# Designing a minibinder against 6-carboxy-5,6,7,8-tetrahydropterin synthase

This site on bacterial 6-carboxy-5,6,7,8-tetrahydropterin synthase offers a strand edge and nearby loops, where acidic and basic side chains sit close to a few leucines and prolines. A binder has to displace water from this mixed surface while leaving its polar groups with partners.

Target sequence: MAAYRVVVEKDYLVFAAGHFITYGDQCEGLHGHNYRARVEVEGELDENSYVFDFVTLKRIMRRLVDEIDHKMLLPLDNPFLELREANGEVEVRYRDRRYVFPRDDVVLLPIPNTTAEMLATYLAGRLKAELAQHGKGNLTALAVEVEESFGQSAWYREPLKP

Starting binder, 86 residues: GKIKRFTIVLSSIDPNAKETISVAKRDEDGKRYRVKIKVTGYDPDKDGKVIAEVELKDLDTGEEKKFETLEARYEDGKLKLTLRQQ

Predicted complex (target, then binder):
Amino acid sequence: MAAYRVVVEKDYLVFAAGHFITYGDQCEGLHGHNYRARVEVEGELDENSYVFDFVTLKRIMRRLVDEIDHKMLLPLDNPFLELREANGEVEVRYRDRRYVFPRDDVVLLPIPNTTAEMLATYLAGRLKAELAQHGKGNLTALAVEVEESFGQSAWYREPLKP
Amino acid sequence: GKIKRFTIVLSSIDPNAKETISVAKRDEDGKRYRVKIKVTGYDPDKDGKVIAEVELKDLDTGEEKKFETLEARYEDGKLKLTLRQQ
């Protein structure tokens, strides 16, 4: 059975975001990237000879990217960070280092670290949930790429059927 | 249900701020959880009694679970939680 892949890569699928990574017994200083997202969806053709409607796919991806654009990204599942949310603010601590942000400047992500791999995984999970709402039985896989700088990116790929 | 205990090091606690605290911790069996704690009461004169709502997310499966707070106390910079799975 032939399988098809559709790809969306658009200039507006960019999110400028601040972050830092924990690694080993260290934590990076706060910095940011102009990240770019690219998405692939695989499957068989539907009754209109499409894998999935490009207009719908672009709209979903733009919304997901816009939610994290111009934000400080913080990983809820990180074992080295203490996160406190109170009085319209988010405080994050790593040992003696402390940051405080307005709550509206922050996105708290259900991932262990804000690596390109985990951002790709996060966006893929969100996309998977959206596709299930629109999905016919023809989709077989999805993948999301997050590029953190030119030539440096991570892909996450997941089957949509067992 | 199962009893789980966690100790969280906190420099301070302020129930009037309606704080939500999120930390990743291991239980006694080594299983990893995100422990999300919303503090609504603290009485240092009653052995450091704390009133808190606690939610756990299993970090291996992603499953969120509700737990009953059996006891919560804050003394000597530590919040100690005893929870029972509902």
């Amino acid at each position: 059975m032939a399988a098809y892949r559709v790809v969306v890569e658009k200039d507006y699928l960019v999110f400028a975001a601040g972050h830092f990574i924990t690694y080993g017994d260290q934590c990076e200083g706060l910095h940011g990237h102009n990240y770019r997202a690219r998405v692939e969806v695989e499957g068989e053709l539907d009754e209109n000879s499409y894998v999935f409607d490009f207009v719908t796919l672009k709209r979903i991806m733009r919304r997901l990217v816009d939610e994290i654009d111009h934000k400080m990204l913080l990983p809820l599942d990180n074992p080295f960070l203490e996160l406190r949310e109170a009085n319209g603010e988010v405080e994050v601590r790593y040992r003696d280092r402390r940051y405080v942000f307005p709550r509206d400047d922050v996105v708290l992500l259900p991932i262990p670290n804000t690596t390109a791999e985990m951002l790709a995984t996060y966006l893929a999970g969100r996309l998977k949930a959206e596709l299930a709402q629109h999905g016919k039985g023809n989709l077989t896989a999805l993948a999301v790429e997050v590029e953190e700088s030119f030539g440096q990116s991570a892909w996450y790929r997941e089957p949509l059927k067992p | 249900g199962k009893i789980k205990r966690f100790t969280i090091v906190l420099s301070s606690i302020d129930p009037n701020a309606k704080e939500t605290i999120s930390v990743a911790k291991r239980d006694e069996d080594g299983k990893r959880y995100r422990v999300k704690i919303k503090v609504t009461g603290y009485d240092p004169d009653k052995d450091g009694k704390v009133i808190a709502e606690v939610e756990l997310k299993d970090l291996d499966t992603g499953e969120e679970k509700k737990f009953e707070t059996l006891e919560a106390r804050y003394e000597d910079g530590k919040l100690k939680l005893t929870l029972r799975q509902q």

Initially, the binder's second strand pairs with the target backbone, T20 with E85 and S22 with L83. Binder E19 forms a salt bridge with target R84, and binder R34 and K57 form others with target D77. Throughout, residues numbered 76 or higher are the target's, and lower ones are the binder's.

Each round edits the parent, the best design so far. Every structure here, and every gain, loss or lack of change, is a computational estimate rather than a measurement.

## Round 1: V23→A and L59→Q

Together, V23→A and L59→Q are predicted to boost binding greatly, and both carry forward. Position 23, on the second strand, trades a glancing contact with target E82 for one with L76. In a loop, Q59 rests against target D77 as leucine did, and its amide plausibly suits a carboxylate neighbor better. Binder S11 also gains hydrogen bonds to E82, and R34 reaches P110. This round cannot divide the credit between the edits.

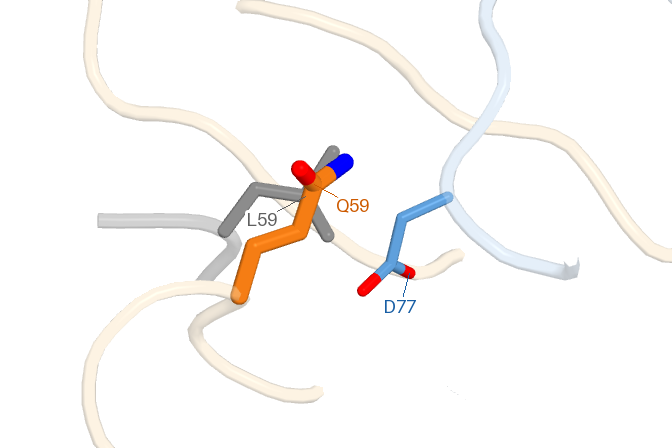
L59→Q beside target D77, with the old side chain in gray, the new one in orange and target residues in blue. Only one of the repeated predictions is pictured each time, with dashes for its possible hydrogen bonds; a bond that most other predictions lack is treated as absent in the text.

## Round 2: K18→V and R34→Y

The variant with K18→V and R34→Y is a far poorer predicted binder, and the parent stays. No reliable binding mode emerges. Loop residue K18 only grazes target E85 and A86, whereas R34, on the third strand, lies against L76 and P110 and pairs with D77. Tyrosine cannot supply that charge, a plausible but unisolated cause.

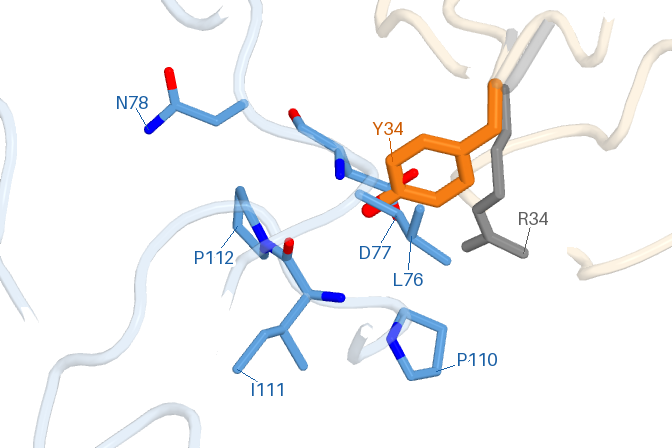
R34→Y near target L76, D77 and P110, with the variant overlaid on the parent's pose.

## Round 3: S11→R, T20→S and S22→Y

The combination of S11→R, T20→S and S22→Y is computed to be favorable and becomes the parent. Y22 keeps the backbone bond to target L83, adds packing against L76, L83 and L108, and hydrogen-bonds to E85. Its ring can cover leucines beyond serine's reach while still offering a polar tip.

S20 preserves the backbone pairing with E85. In its loop, R11 gives up serine's hydrogen bonds to E82 and R93 and gains a salt bridge with D96, although it lies against the like-charged R93. Tyrosine is an appealing explanation, but the three edits share the result.

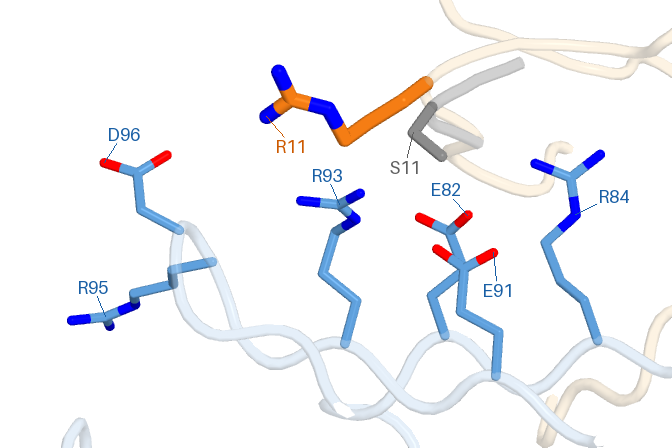
S11→R among target E82, R93 and D96.

## Round 4: R11→D, S12→E and Y22→M

Combining R11→D, S12→E and Y22→M is predicted to be strongly deleterious, so none is kept. D11 forms a salt bridge with target R93 in place of arginine's with D96, and E12 retains a backbone bond to R84. M22 still covers the three leucines and adds R84, but loses the hydrogen bond to E85. Matching R93's charge is apparently not enough to offset the other changes.

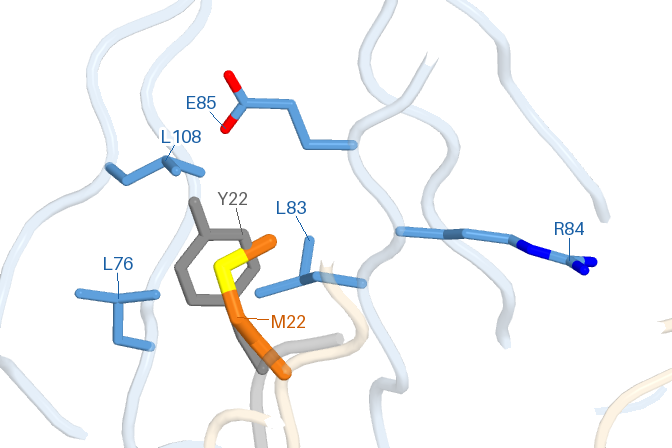
Y22→M beside target L76, L83, E85 and L108.

## Round 5: S12→V, K18→N and Q59→H

S12→V, K18→N and Q59→H are jointly predicted to diminish binding sharply and are dropped. The model cannot place this variant with confidence. All three are loop positions: in the parent, S12 makes a backbone bond to target R84, K18 is peripheral, and Q59 touches D77. Branched valine might disturb its loop, but the contacts do not identify a cause.

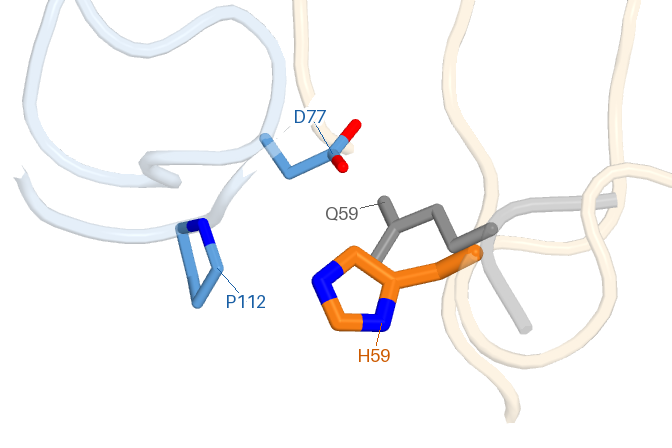
Q59→H near target D77 and P112.

## Round 6: L10→R, E19→F and Q59→K

With L10→R, E19→F and Q59→K, the design is a much poorer predicted binder, and the parent stands. Its placement is uncertain. The edits put positive charges where L10 meets target E82 and Q59 meets D77, and remove E19's salt bridge with R84. Bases beside acids look attractive, but proximity does not guarantee a useful ion pair.

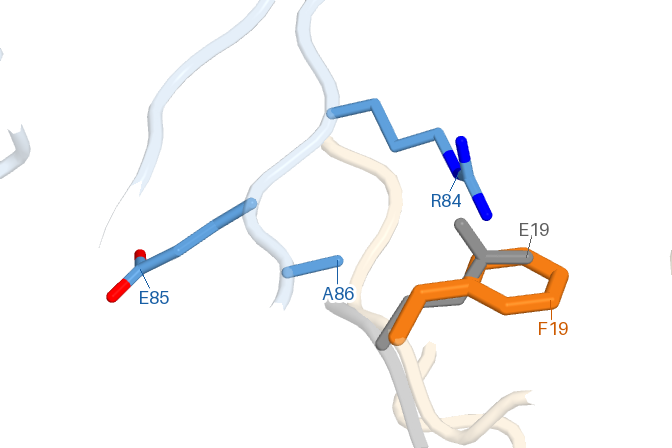
E19→F by target R84, E85 and A86.

## Round 7: D14→K, E19→F and R34→E

The set D14→K, E19→F and R34→E is computed to be highly unfavorable and is discarded. Again there is no dependable pose. Loop residue D14 only brushes target R84, but both charge reversals could introduce repulsion, K14 with R84 and E34 with D77. The effect of F19 cannot be separated from theirs.

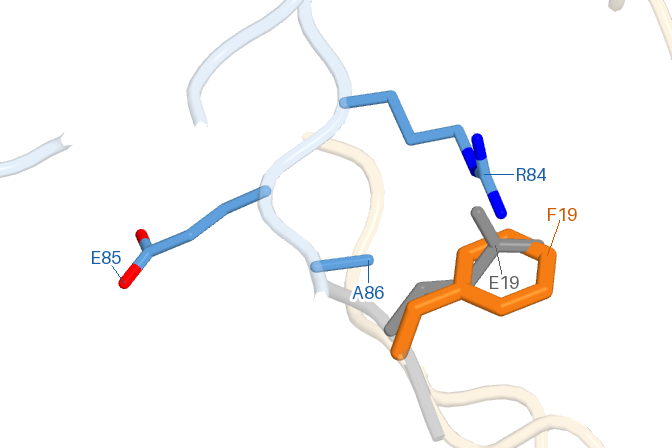
E19→F alongside target R84, E85 and A86.

## Round 8: L10→K

On its own, L10→K is predicted to be very harmful and is not adopted. The parent's leucine packs against target E82, while the lysine variant has no convincing docked position. Leucine's nonpolar shape may support the binder loop or its fit in a way that a flexible, charged chain cannot.

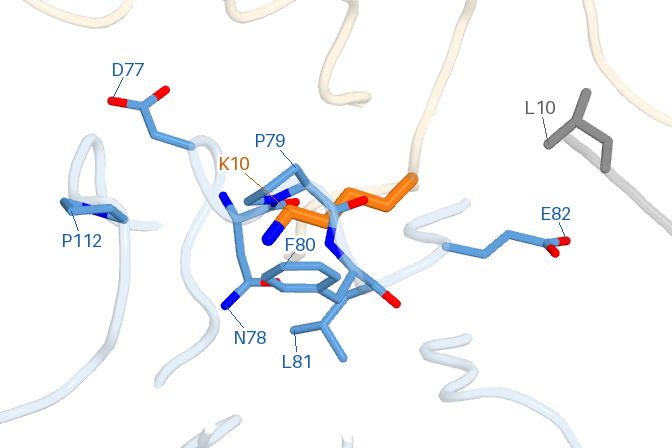
L10→K near target L81 and E82, with the variant superimposed on the parent's pose.

## Round 9: E19→L

E19→L gives a better predicted binder, which becomes the parent. This second-strand position exchanges a salt bridge with target R84 for packing against the same residue. Arginine's long side chain offers a surface that leucine can cover, and an exposed ion pair may be worth little once the cost of shedding water is paid.

Nearby contacts also rearrange and may contribute. Binder V9 now packs against target E82, L10 moves from E82 to R84, and R11 switches its salt bridge from D96 to E82.

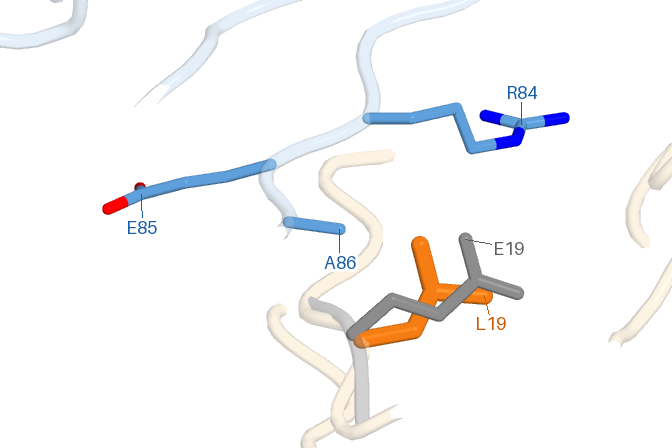
E19→L beside target R84, E85 and A86.

## Round 10: L10→F and Y22→L

Pairing L10→F with Y22→L is predicted to be strongly deleterious, leaving the parent in place. No trustworthy complex results. Phenylalanine may be too bulky where L10 meets target R84, and L22 lacks both tyrosine's ring and its hydroxyl. Keeping both positions hydrophobic does not appear sufficient.

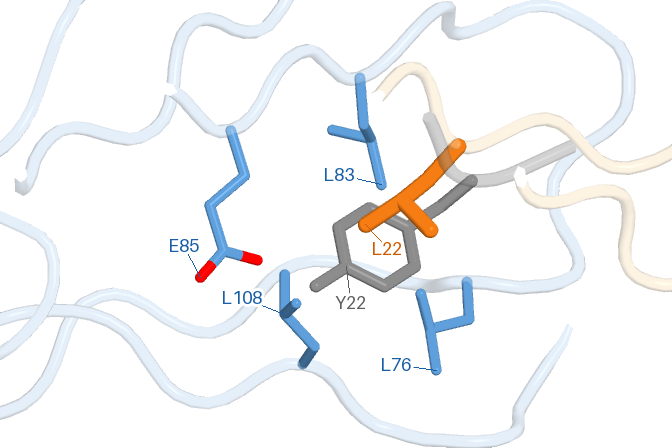
Y22→L near target L76, L83, E85 and L108.

## Round 11: R34→K

R34→K is predicted to diminish binding greatly and is set aside. Arginine's packing on target L76 and P110 and its salt bridge with D77 disappear. Lysine instead leans on D77 and hydrogen-bonds to the backbone of N78 and L81.

The whole binder shifts. Its K57 and Q59 gain polar contacts with D77, but V9 and R11 lose E82, and R11 also leaves R93. Since the charge is unchanged, arginine's reach and flat guanidinium group probably matter.

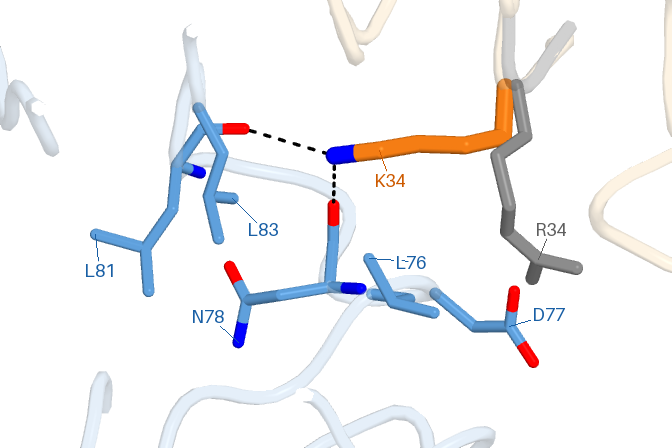
R34→K near target L76, D77, N78 and L81, with the parent overlaid on the new pose.

## Round 12: Q59→L

The reversion Q59→L is computed to be unfavorable, so glutamine stays. Either side chain packs on target D77, but with leucine, binder A24 loses contact with N78. This suggests that glutamine contributed in round 1, perhaps by giving the acidic loop a polar neighbor.

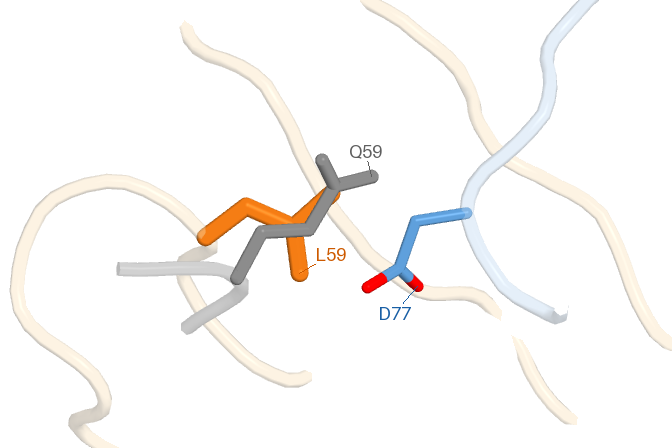
Q59→L next to target D77.

## Round 13: R11→K and Y22→W

R11→K with Y22→W makes a poorer predicted binder, and neither edit is retained. K11 remains against target R93 but loses the salt bridge with E82. W22 covers the same three leucines without bonding to E85. Binder V9 also leaves E82, while R34 adds packing on D77. Each conservative edit thus costs a polar contact, and either could explain the decline.

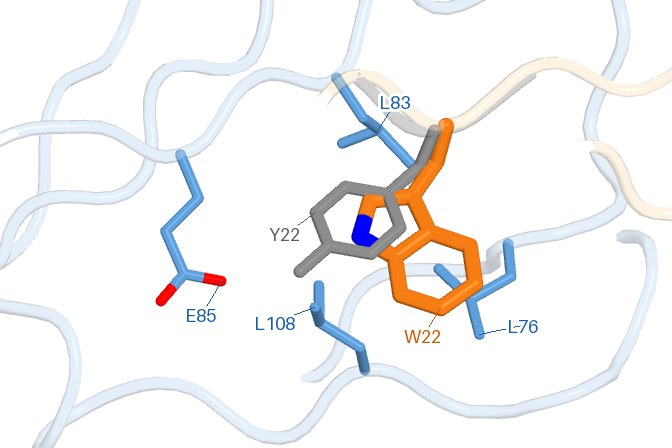
Y22→W among target L76, L83, E85 and L108.

## Round 14: L19→F, I21→E and Q59→R

Taken together, L19→F, I21→E and Q59→R are predicted to be very harmful and are rejected. F19 and its strand neighbor E21 both still pack on target R84. Two salt bridges appear, E21 with R84 and R59 with D77, but E21 also approaches the like-charged E82. Binder V9 and A24 lose their packing on E82 and N78, respectively. Repulsion and poorer fit may outweigh the new ion pairs.

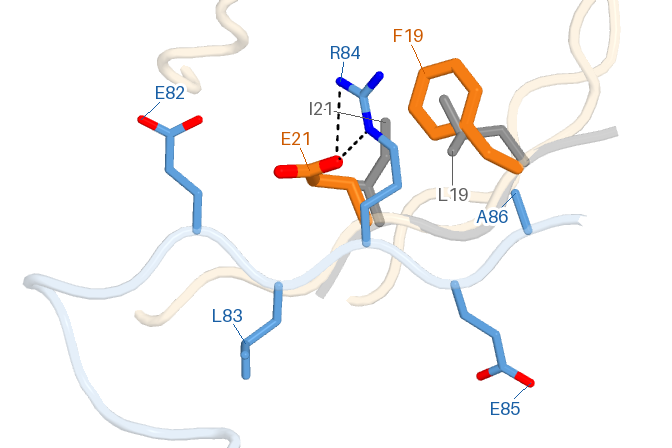
I21→E and L19→F along target E82 to A86.

## Round 15: R11→E, K18→M and Y22→M

R11→E, K18→M and Y22→M are computed to be strongly unfavorable as a group, and the parent is kept. The binding mode is unresolved. E11 would put an acid where arginine pairs with target E82, and M22 removes the hydroxyl that serves E85. The role of the peripheral K18 edit is unknown.

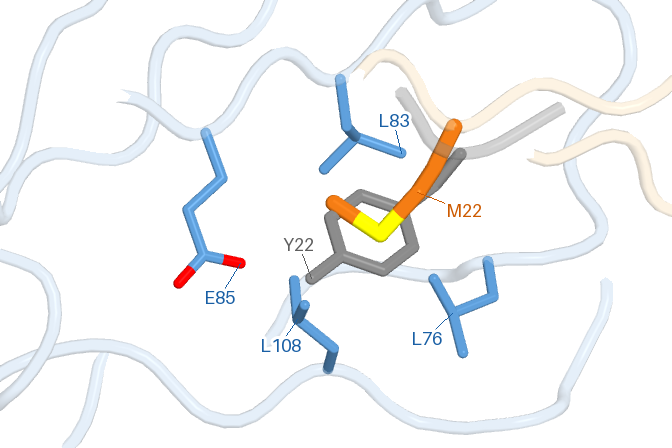
Y22→M near target L76, L83, E85 and L108.

## What the target wants from a binder

The best design comes from round 9 and carries S11→R, E19→L, T20→S, S22→Y, V23→A and L59→Q. It is a far better predicted binder than the start, with a confidently modelled interface.

Final sequence: GKIKRFTIVLRSIDPNAKLSIYAAKRDEDGKRYRVKIKVTGYDPDKDGKVIAEVELKDQDTGEEKKFETLEARYEDGKLKLTLRQQ

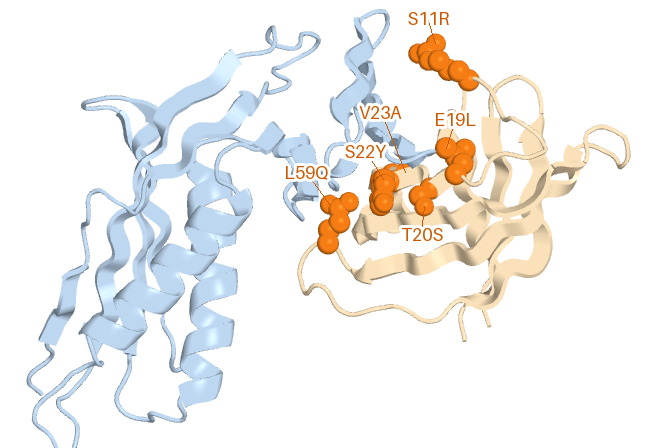
The final complex, with the target in pale blue, the binder in pale orange and side chains that differ from the start as orange spheres.

The predictions favor a binder strand whose positions 20 and 22 pair with the backbone of target E85 and L83. Around it, they favor aliphatic side chains: L10, L19 and I21 against target R84, and V9 against E82. At the target's D77 loop, they favor arginine at 34, which also reaches L76 and P110, and glutamine over leucine at 59, with A24 packing alongside.

Single edits support the choices at 10, 19, 34 and 59. Y22, which covers the target's leucines and bonds to E85, and R11, which pairs with E82, look useful but are only tested alongside other edits.

The predictions argue against lysine at 10 or 34, and more tentatively against replacing Y22 with a side chain lacking its hydroxyl. They also caution against adding charges simply to match the target's, since several variants gain salt bridges and still lose predicted affinity.